The target is a glutaredoxin-like protein from Candida.

Target sequence: MQESSSDNMISMLTLKTITRGICNQARFKSTVSLKFFTKANCMLCTNANEILQQAISSPTVDQINLDLTKIDIMDPKNKEWFDKYCYDAPVLHIESPQDKVLKKHMHYFDKKQLVKDFQELESRNEST

Starting nanobody, numbered sequentially along the chain: QVQLVESGGGSVQAGGSLRLSCVASGDFPSLKLLGWFRQAPGKEREGVAALRKREGDTYYADSVKGRFTVSLDNAKNTVYLQMNSLKPEDTALYYCAADKVFSSEALEPINYDYWGQGTQVTVSA

A model of the two together, with the target as the first chain:
Amino acid sequence: MQESSSDNMISMLTLKTITRGICNQARFKSTVSLKFFTKANCMLCTNANEILQQAISSPTVDQINLDLTKIDIMDPKNKEWFDKYCYDAPVLHIESPQDKVLKKHMHYFDKKQLVKDFQELESRNEST
Amino acid sequence: QVQLVESGGGSVQAGGSLRLSCVASGDFPSLKLLGWFRQAPGKEREGVAALRKREGDTYYADSVKGRFTVSLDNAKNTVYLQMNSLKPEDTALYYCAADKVFSSEALEPINYDYWGQGTQVTVSA
Repeated sequence: MQESSSDNMISMLTLKTITRGICNQARFKSTVSLKFFTKANCMLCTNANEILQQAISSPTVDQINLDLTKIDIMDPKNKEWFDKYCYDAPVLHIESPQDKVLKKHMHYFDKKQLVKDFQELESRNEST
Repeated sequence: QVQLVESGGGSVQAGGSLRLSCVASGDFPSLKLLGWFRQAPGKEREGVAALRKREGDTYYADSVKGRFTVSLDNAKNTVYLQMNSLKPEDTALYYCAADKVFSSEALEPINYDYWGQGTQVTVSA
């Protein structure tokens, strides 16, 4: 177990974490949740996924905790998403930890805007 | 580019054990999610076990909990699946899979972009 002190020998411990700045700096970083709604035989979806992967691979995004779930809207278990997005796929939701949709991207993705959104939402989640 | 090669499959009697290996080559450092999947004849491919590479979190299908263990040897770029107390129902083609982004739905095949060719496991009664 790594105590939160920096060079501590006497550990009363829990106490000095704030002032020292050392710590077990198990700083919790919020996860940015992504849902990518896609379907087979869809050129826009293939292109959008490629741009999404480029954004996720960006050096500034690599340090963000991302959780990406791909949803095949043509799968029968996803009927509610088919009903909502069958004419709009590809769709990307960027969501809060409480599954609230905070940003929605549709049809044509822009790498720069995706990176900006990931960074903005990571900052917001951390402050709550 | 990542390539995955499975080995260690074979035939075993019920109650036996096997260890599958999956050697990753190419851009292994970029991988964040590693998984094992299986497909029996006439069934859909299903998730068996997964491991979040850096964080160490593990995920298991209910049907294998307590019997199977996924593990990683970073030095060898190798993911293992230790399968104990094997049952005839475990007979399937086993695939190694990986992805560059984490998903909490770690047992869903759609979340994996890289796949091995599979290794057969046959468990006789």

All structures and binding outcomes described here are computed predictions, not measurements.

## Candidate 1

Phe102 to Val and Ile110 to Arg, both in the binder's CDR3, make binding much less likely by the model. In the parent sequence, Phe102 rests against target Asp67 and pairs its backbone with Leu68, while Ile110 lies across target Lys70, Ile71 and Asp72. The candidate cannot be placed reliably. Losing the ring or adding positive charge near Lys70 could each be responsible.

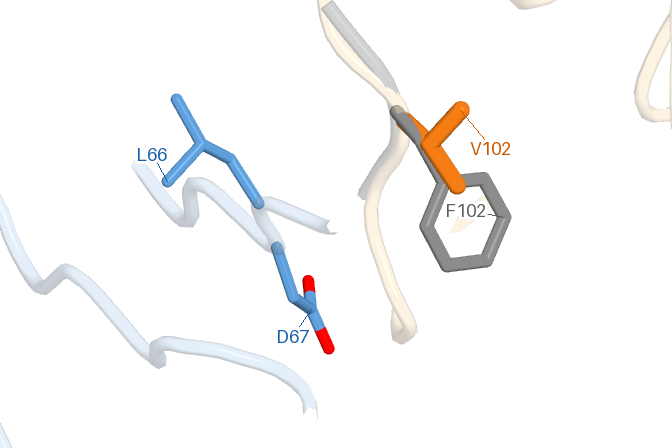
Phe102 to Val, overlaid on the parent pose near target Leu66 and Asp67, with the old side chain gray, the new one orange and target residues blue. The close-ups each come from a single predicted structure, whose polar contacts are dashed; the description keeps to bonds found in a majority of the models.

## Candidate 2

With Phe102 to Val and Ser104 to Tyr, the model finds the nanobody far less likely to bind. Ser104 hydrogen bonds to target Asp67 through both backbone and side chain, an arrangement that a bulky ring may disrupt. No dependable complex emerges, and the two effects cannot be separated.

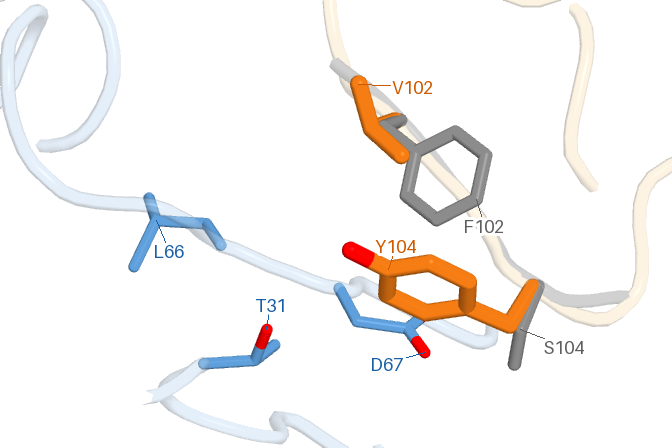
Ser104 to Tyr and Phe102 to Val, overlaid on the parent pose near target Thr31, Leu66 and Asp67.

## Candidate 3

This candidate combines Phe102 to Tyr, Ile110 to Met and Asp113 to Tyr in CDR3, and is much less likely to bind by the model. Tyr102 preserves the phenylalanine's contacts, but Met110 no longer reaches target Ile71. Tyr113 gives up a salt bridge with target Lys70 and leans on Gln53 instead. In CDR1, Lys32 also loses its salt bridge with target Asp62. The missing charge pairs plausibly contribute to the decline.

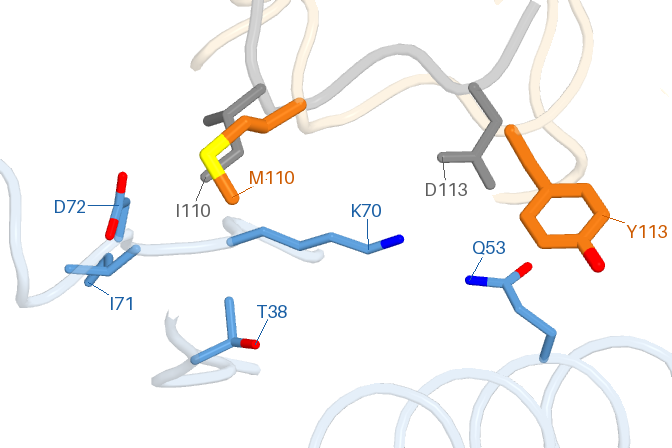
Ile110 to Met and Asp113 to Tyr, with target Thr38, Gln53, Lys70, Ile71 and Asp72.

## Candidate 4

Predicted binding becomes far less likely after Ser103 to Asn and Asn111 to Ser. The original CDR3 residues hydrogen bond to the backbone of a target strand, Ser103 at Leu68 and Asn111 at Lys70. The candidate has no trustworthy pose. Both replacements are polar, but bonds to a fixed backbone may require a side chain of the right length.

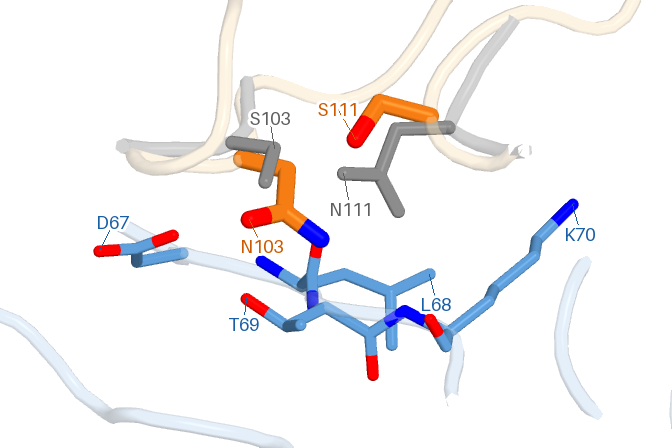
Ser103 to Asn and Asn111 to Ser, overlaid on the parent pose beside target Asp67 through Lys70.

## Candidate 5

Val101 to Ala, in CDR3, makes the nanobody more likely to bind by the model, and this becomes the parent sequence. Alanine keeps the valine's hydrophobic contacts with target Ile56, in a helix, and Leu68, in the strand.

The polar contacts rearrange. In CDR2, Arg52 gains a hydrogen bond to target Asn65 and Arg54 a salt bridge with target Asp62, while CDR3 Asp99 pairs with target Lys70. Binder Lys32 releases target Asp62, and binder Glu108 loses its salt bridge with target Lys77. The smaller side chain may let the loops settle differently.

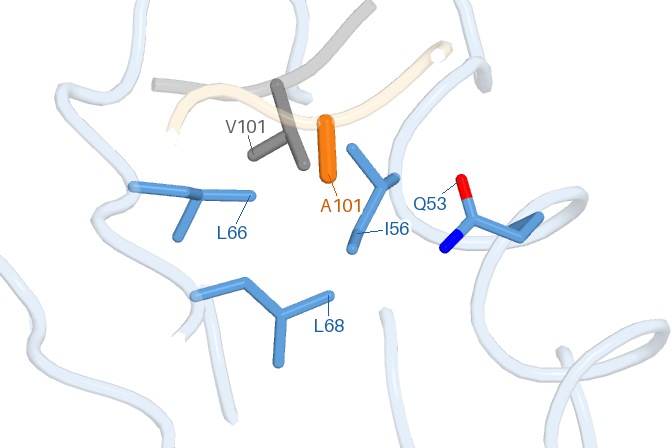
Val101 to Ala, with target Gln53, Ile56, Leu66 and Leu68.

## Candidate 6

A single CDR3 change, Glu105 to Gly, leaves the binder much less likely to bind in the model. Glu105 only grazes target Thr69, yet the glycine variant has no well-defined placement. So slight a contact does not explain the loss. Glycine may loosen the loop next to the residues that pair with the target strand.

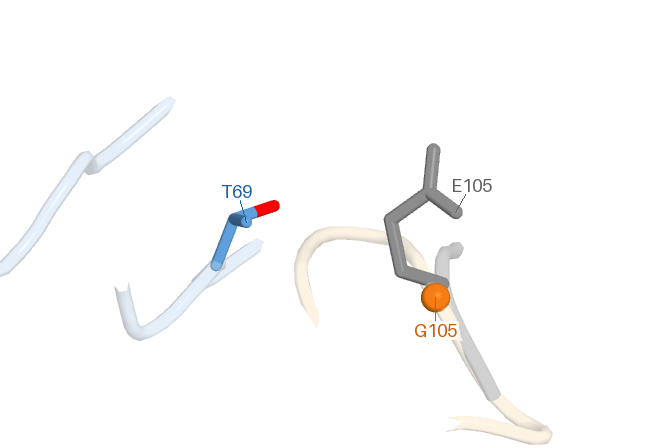
Glu105 to Gly, overlaid on the parent pose beside target Thr69.

## Candidate 7

Asp57 to Thr in CDR2 and Asp99 to Ser in CDR3 together raise the modelled likelihood of binding, and both are carried forward. Position 57 has no lasting contact before or after, and Ser99 gives up the salt bridge with target Lys70, which binder Asp113 still engages. Binder Lys32 takes back the salt bridge with target Asp62 from Arg54. The contacts do not clearly explain the gain, although less negative charge might suit a site containing Asp62 and Asp67.

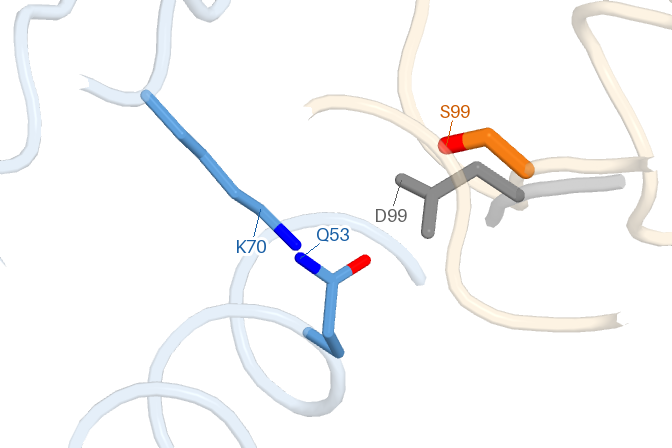
Asp99 to Ser, with target Gln53 and Lys70.

## Candidate 8

After Phe102 to Trp, the nanobody is about as likely to bind as before, by the model, and the parent sequence is kept. Tryptophan retains the contact with target Asp67 and the backbone bond to Leu68. The pose shifts, and binder Lys32 loses its salt bridge with target Asp62. A larger ring appears to be tolerated without offering an advantage.

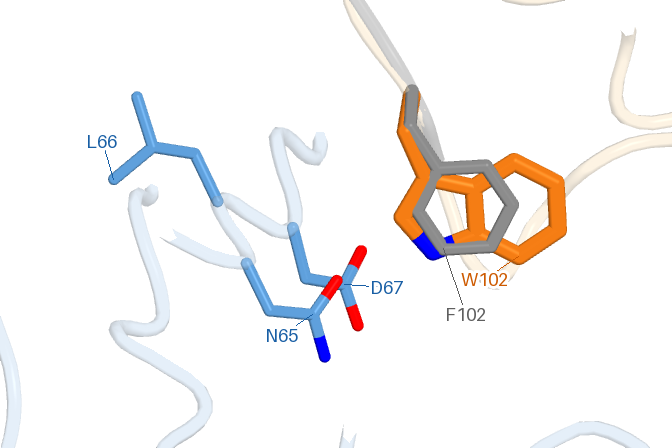
Phe102 to Trp, with the parent binder overlaid on the new pose near target Asn65, Leu66 and Asp67.

## Candidate 9

Changing Phe102 to Met, Ser103 to Met and Ser104 to Val sharply lowers the predicted chance of binding. These residues form the stretch that runs along target Asp67 and Leu68, and the model cannot dock the altered loop with confidence. Neither serine replacement has a hydroxyl, so lost hydrogen bonds are a reasonable explanation, though the ring is removed too.

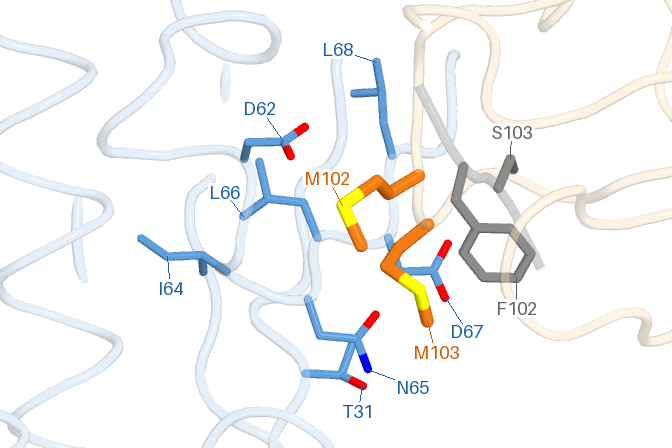
Ser103 to Met and Phe102 to Met, overlaid on the parent pose near target Thr31, Asp62 and Ile64 through Leu68.

## Candidate 10

The model rates a candidate with Phe102 to Ser, Glu108 to Gln and Ile110 to Leu as far less likely to bind. Ser102 keeps the backbone bond to target Leu68 but loses the ring's contact with Asp67. Gln108 remains marginal at target Lys77, and Leu110 matches the isoleucine's contacts.

Elsewhere, binder Arg54 gains a hydrogen bond to the backbone of target Asp62, while binder Arg52 and Asp113 lose theirs to target Asn65 and Asn49, respectively. The missing ring is a plausible cause, but it is not isolated.

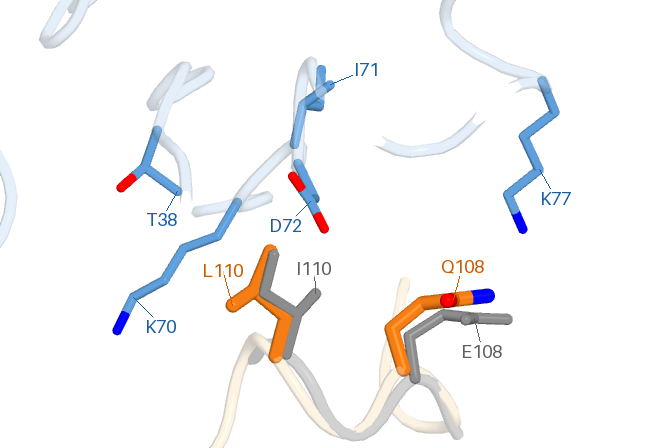
Ile110 to Leu and Glu108 to Gln, with target Thr38, Lys70, Ile71, Asp72 and Lys77.

## Candidate 11

Lys32 to Ser, Phe102 to Leu and Asp113 to Lys yield a design much less likely to bind, according to the model. Its position on the target is uncertain. Ser32 cannot form the salt bridge with target Asp62, Leu102 lacks the ring, and Lys113 puts a like charge where aspartate paired with target Lys70. Any of these could contribute.

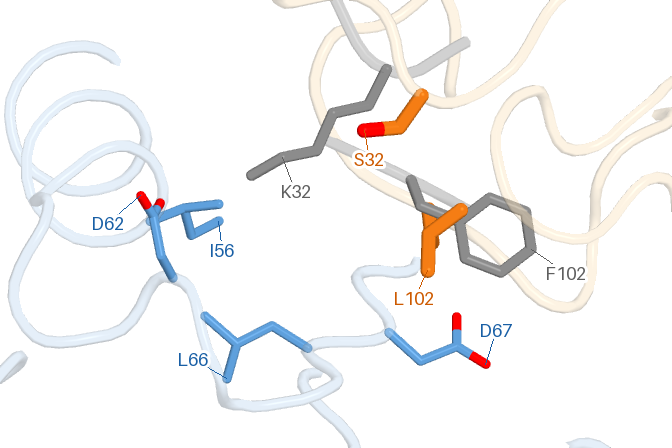
Phe102 to Leu and Lys32 to Ser, with target Ile56, Asp62, Leu66 and Asp67.

## Candidate 12

Ser104 to Asn alone makes binding far less likely by the model. Asparagine retains the serine's hydrogen bonds with target Asp67. Binder Lys32 even adds a bond to the backbone of target Asp62, and binder Asp113 adds one to target Gln53. These contacts do not account for the result, though the position may simply need a small side chain.

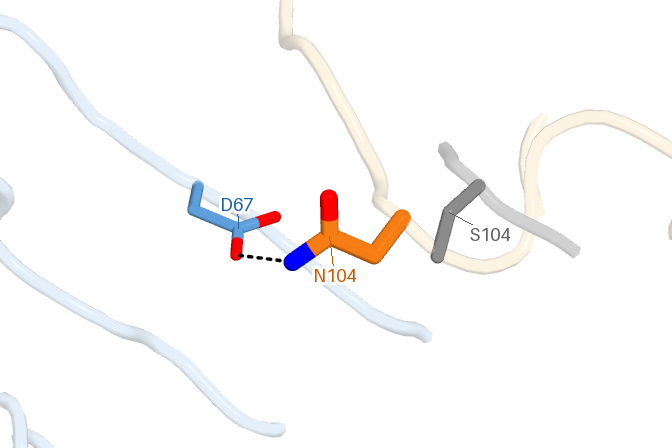
Ser104 to Asn, with target Asp67.

## Candidate 13

With Ser103 to Arg as its only change, the nanobody is predicted to be much less likely to bind. Serine hydrogen bonds to the backbone of target Leu68, whereas the arginine variant finds no reliable pose. A long side chain probably fits poorly where the loop lies so close to the strand, consistent with the earlier candidates bearing Asn or Met here.

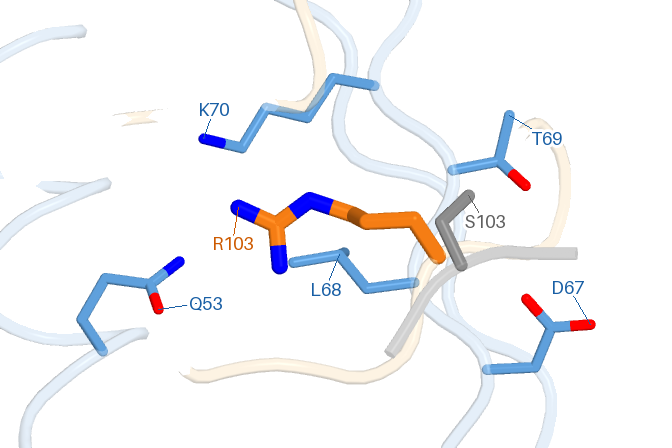
Ser103 to Arg, overlaid on the parent pose near target Gln53 and Asp67 through Lys70.

## Candidate 14

The modelled likelihood of binding falls steeply with Arg52 to His and Ser104 to Ile. In the parent, Arg52 hydrogen bonds to target Asn65 and Ser104 to target Asp67, but the candidate's interface cannot be resolved. Isoleucine is larger than serine and lacks its hydroxyl, which fits the earlier results at 104, although the shorter reach of His52 may also matter.

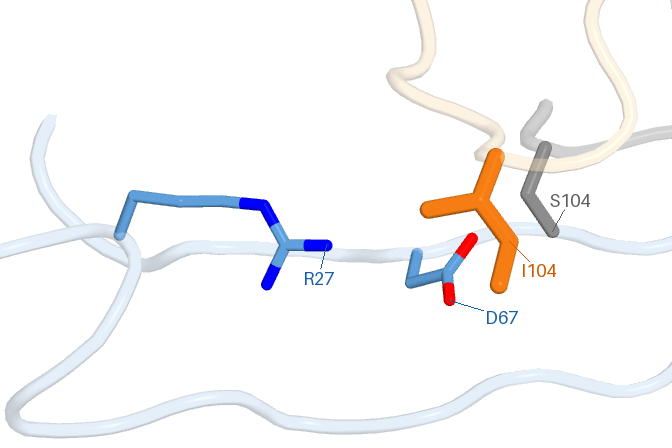
Ser104 to Ile, with target Arg27 and Asp67.

## Candidate 15

Arg52 to Gly with Asp113 to Arg is less likely to bind by the model. Gly52 loses the hydrogen bond to target Asn65. Arg113 abandons target Asn49 and Lys70 and forms a salt bridge with Glu50, while binder Arg54 gains a bond to the backbone of target Asp62. The reversed charge finds a partner, but the new contacts apparently do not make up for those lost.

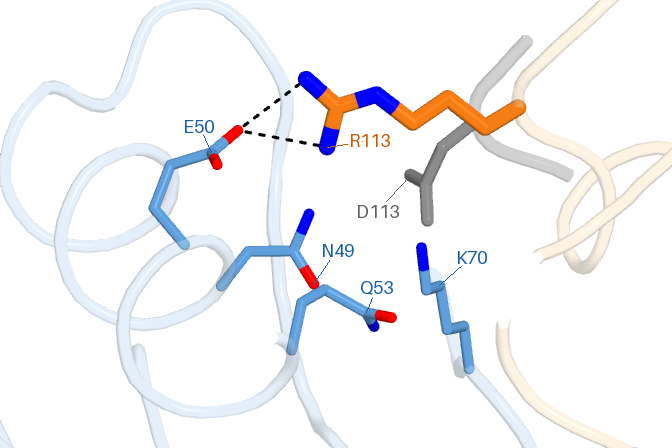
Asp113 to Arg, with target Asn49, Glu50, Gln53 and Lys70.

## Candidate 16

Lys32 to Ser, Phe102 to Tyr and Ser103 to Asp together make predicted binding much less likely. No convincing complex forms. Ser32 removes the charge that pairs with target Asp62, and Asp103 replaces the hydroxyl bonded to target Leu68 with a carboxylate near target Asp67. Tyr102 kept its contacts in candidate 3, so the other changes are more obvious suspects, though none is isolated.

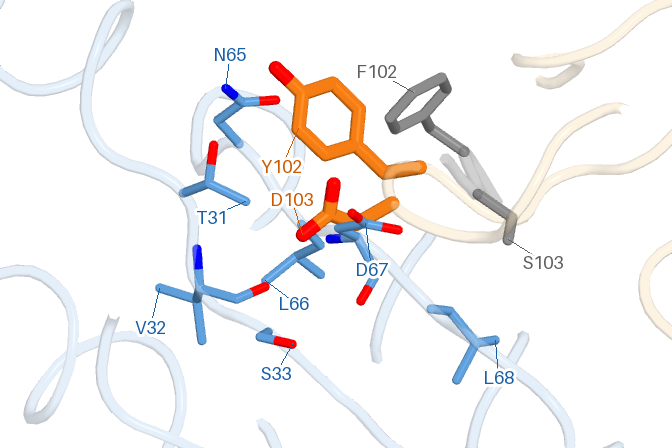
Phe102 to Tyr and Ser103 to Asp, overlaid on the parent pose near target Thr31 through Ser33 and Asn65 through Leu68.

## Candidate 17

Three CDR3 changes, Ala101 to Val, Ala106 to Tyr and Asp113 to Glu, make the nanobody more likely to bind by the model, and all are kept. The restored valine touches target Leu66 as well as Ile56 and Leu68. The longer Glu113 holds the salt bridge with target Lys70 and lies against Gln53, giving up the bond to Asn49. Position 106 makes no persistent contact in either form.

Binder Lys32 regains its bond to the backbone of target Asp62, Glu105 settles against target Thr69, and Glu108 pairs again with target Lys77, while Ile110 loses target Ile71. No single change can be credited, and the return of valine suggests that the preference at 101 depends on the surrounding sequence.

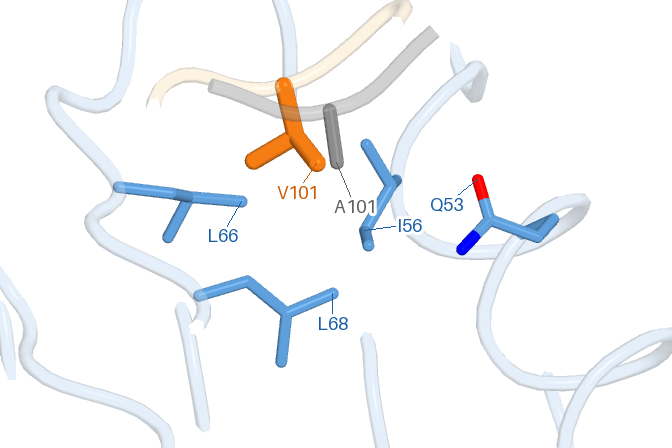
Ala101 to Val, with target Gln53, Ile56, Leu66 and Leu68.

## Final design and target preferences

Candidate 17 is the best design overall. By the model it is far more likely to bind than the starting nanobody, and its interface is predicted with confidence. Its net changes are Asp57 to Thr, Asp99 to Ser, Ala106 to Tyr and Asp113 to Glu.

Final sequence: QVQLVESGGGSVQAGGSLRLSCVASGDFPSLKLLGWFRQAPGKEREGVAALRKREGTTYYADSVKGRFTVSLDNAKNTVYLQMNSLKPEDTALYYCAASKVFSSEYLEPINYEYWGQGTQVTVSA

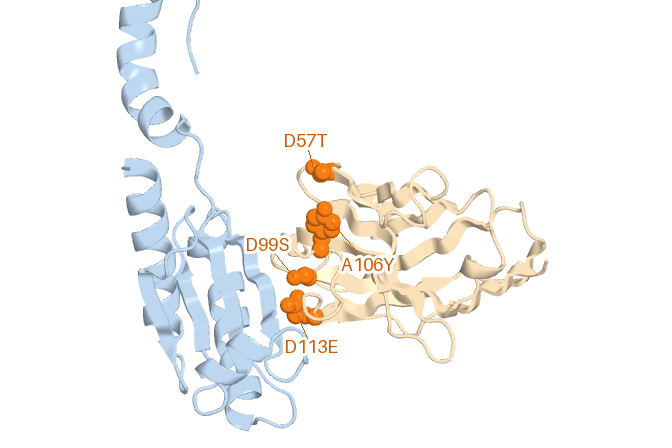
The final complex, with the target pale blue, the binder pale orange and side chains that differ from the start as orange spheres.

The predictions favor a CDR3 that lies closely along the target strand from Leu66 to Asp72. Binder position 101 suits a compact hydrophobic residue, Val or Ala, against target Ile56 and Leu68. Position 102 appears to need a ring over target Asp67, with Phe and Trp performing similarly. Serine is preferred at 103 and 104, for hydrogen bonds to target Leu68 and Asp67. Farther along the strand, the best design retains Ile110 against target Lys70 and Asp72, and Asn111 bonded to the Lys70 backbone, although neither was changed alone.

Around this core, the predictions favor complementary charges: binder Lys32 for target Asp62, Glu108 for target Lys77, and Asp or Glu at 113 for target Lys70. They argue against larger side chains at 103 or 104 and glycine at 105. Nonaromatic residues at 102 and positive charge at 113 also look unfavorable, though these were tested only alongside other changes.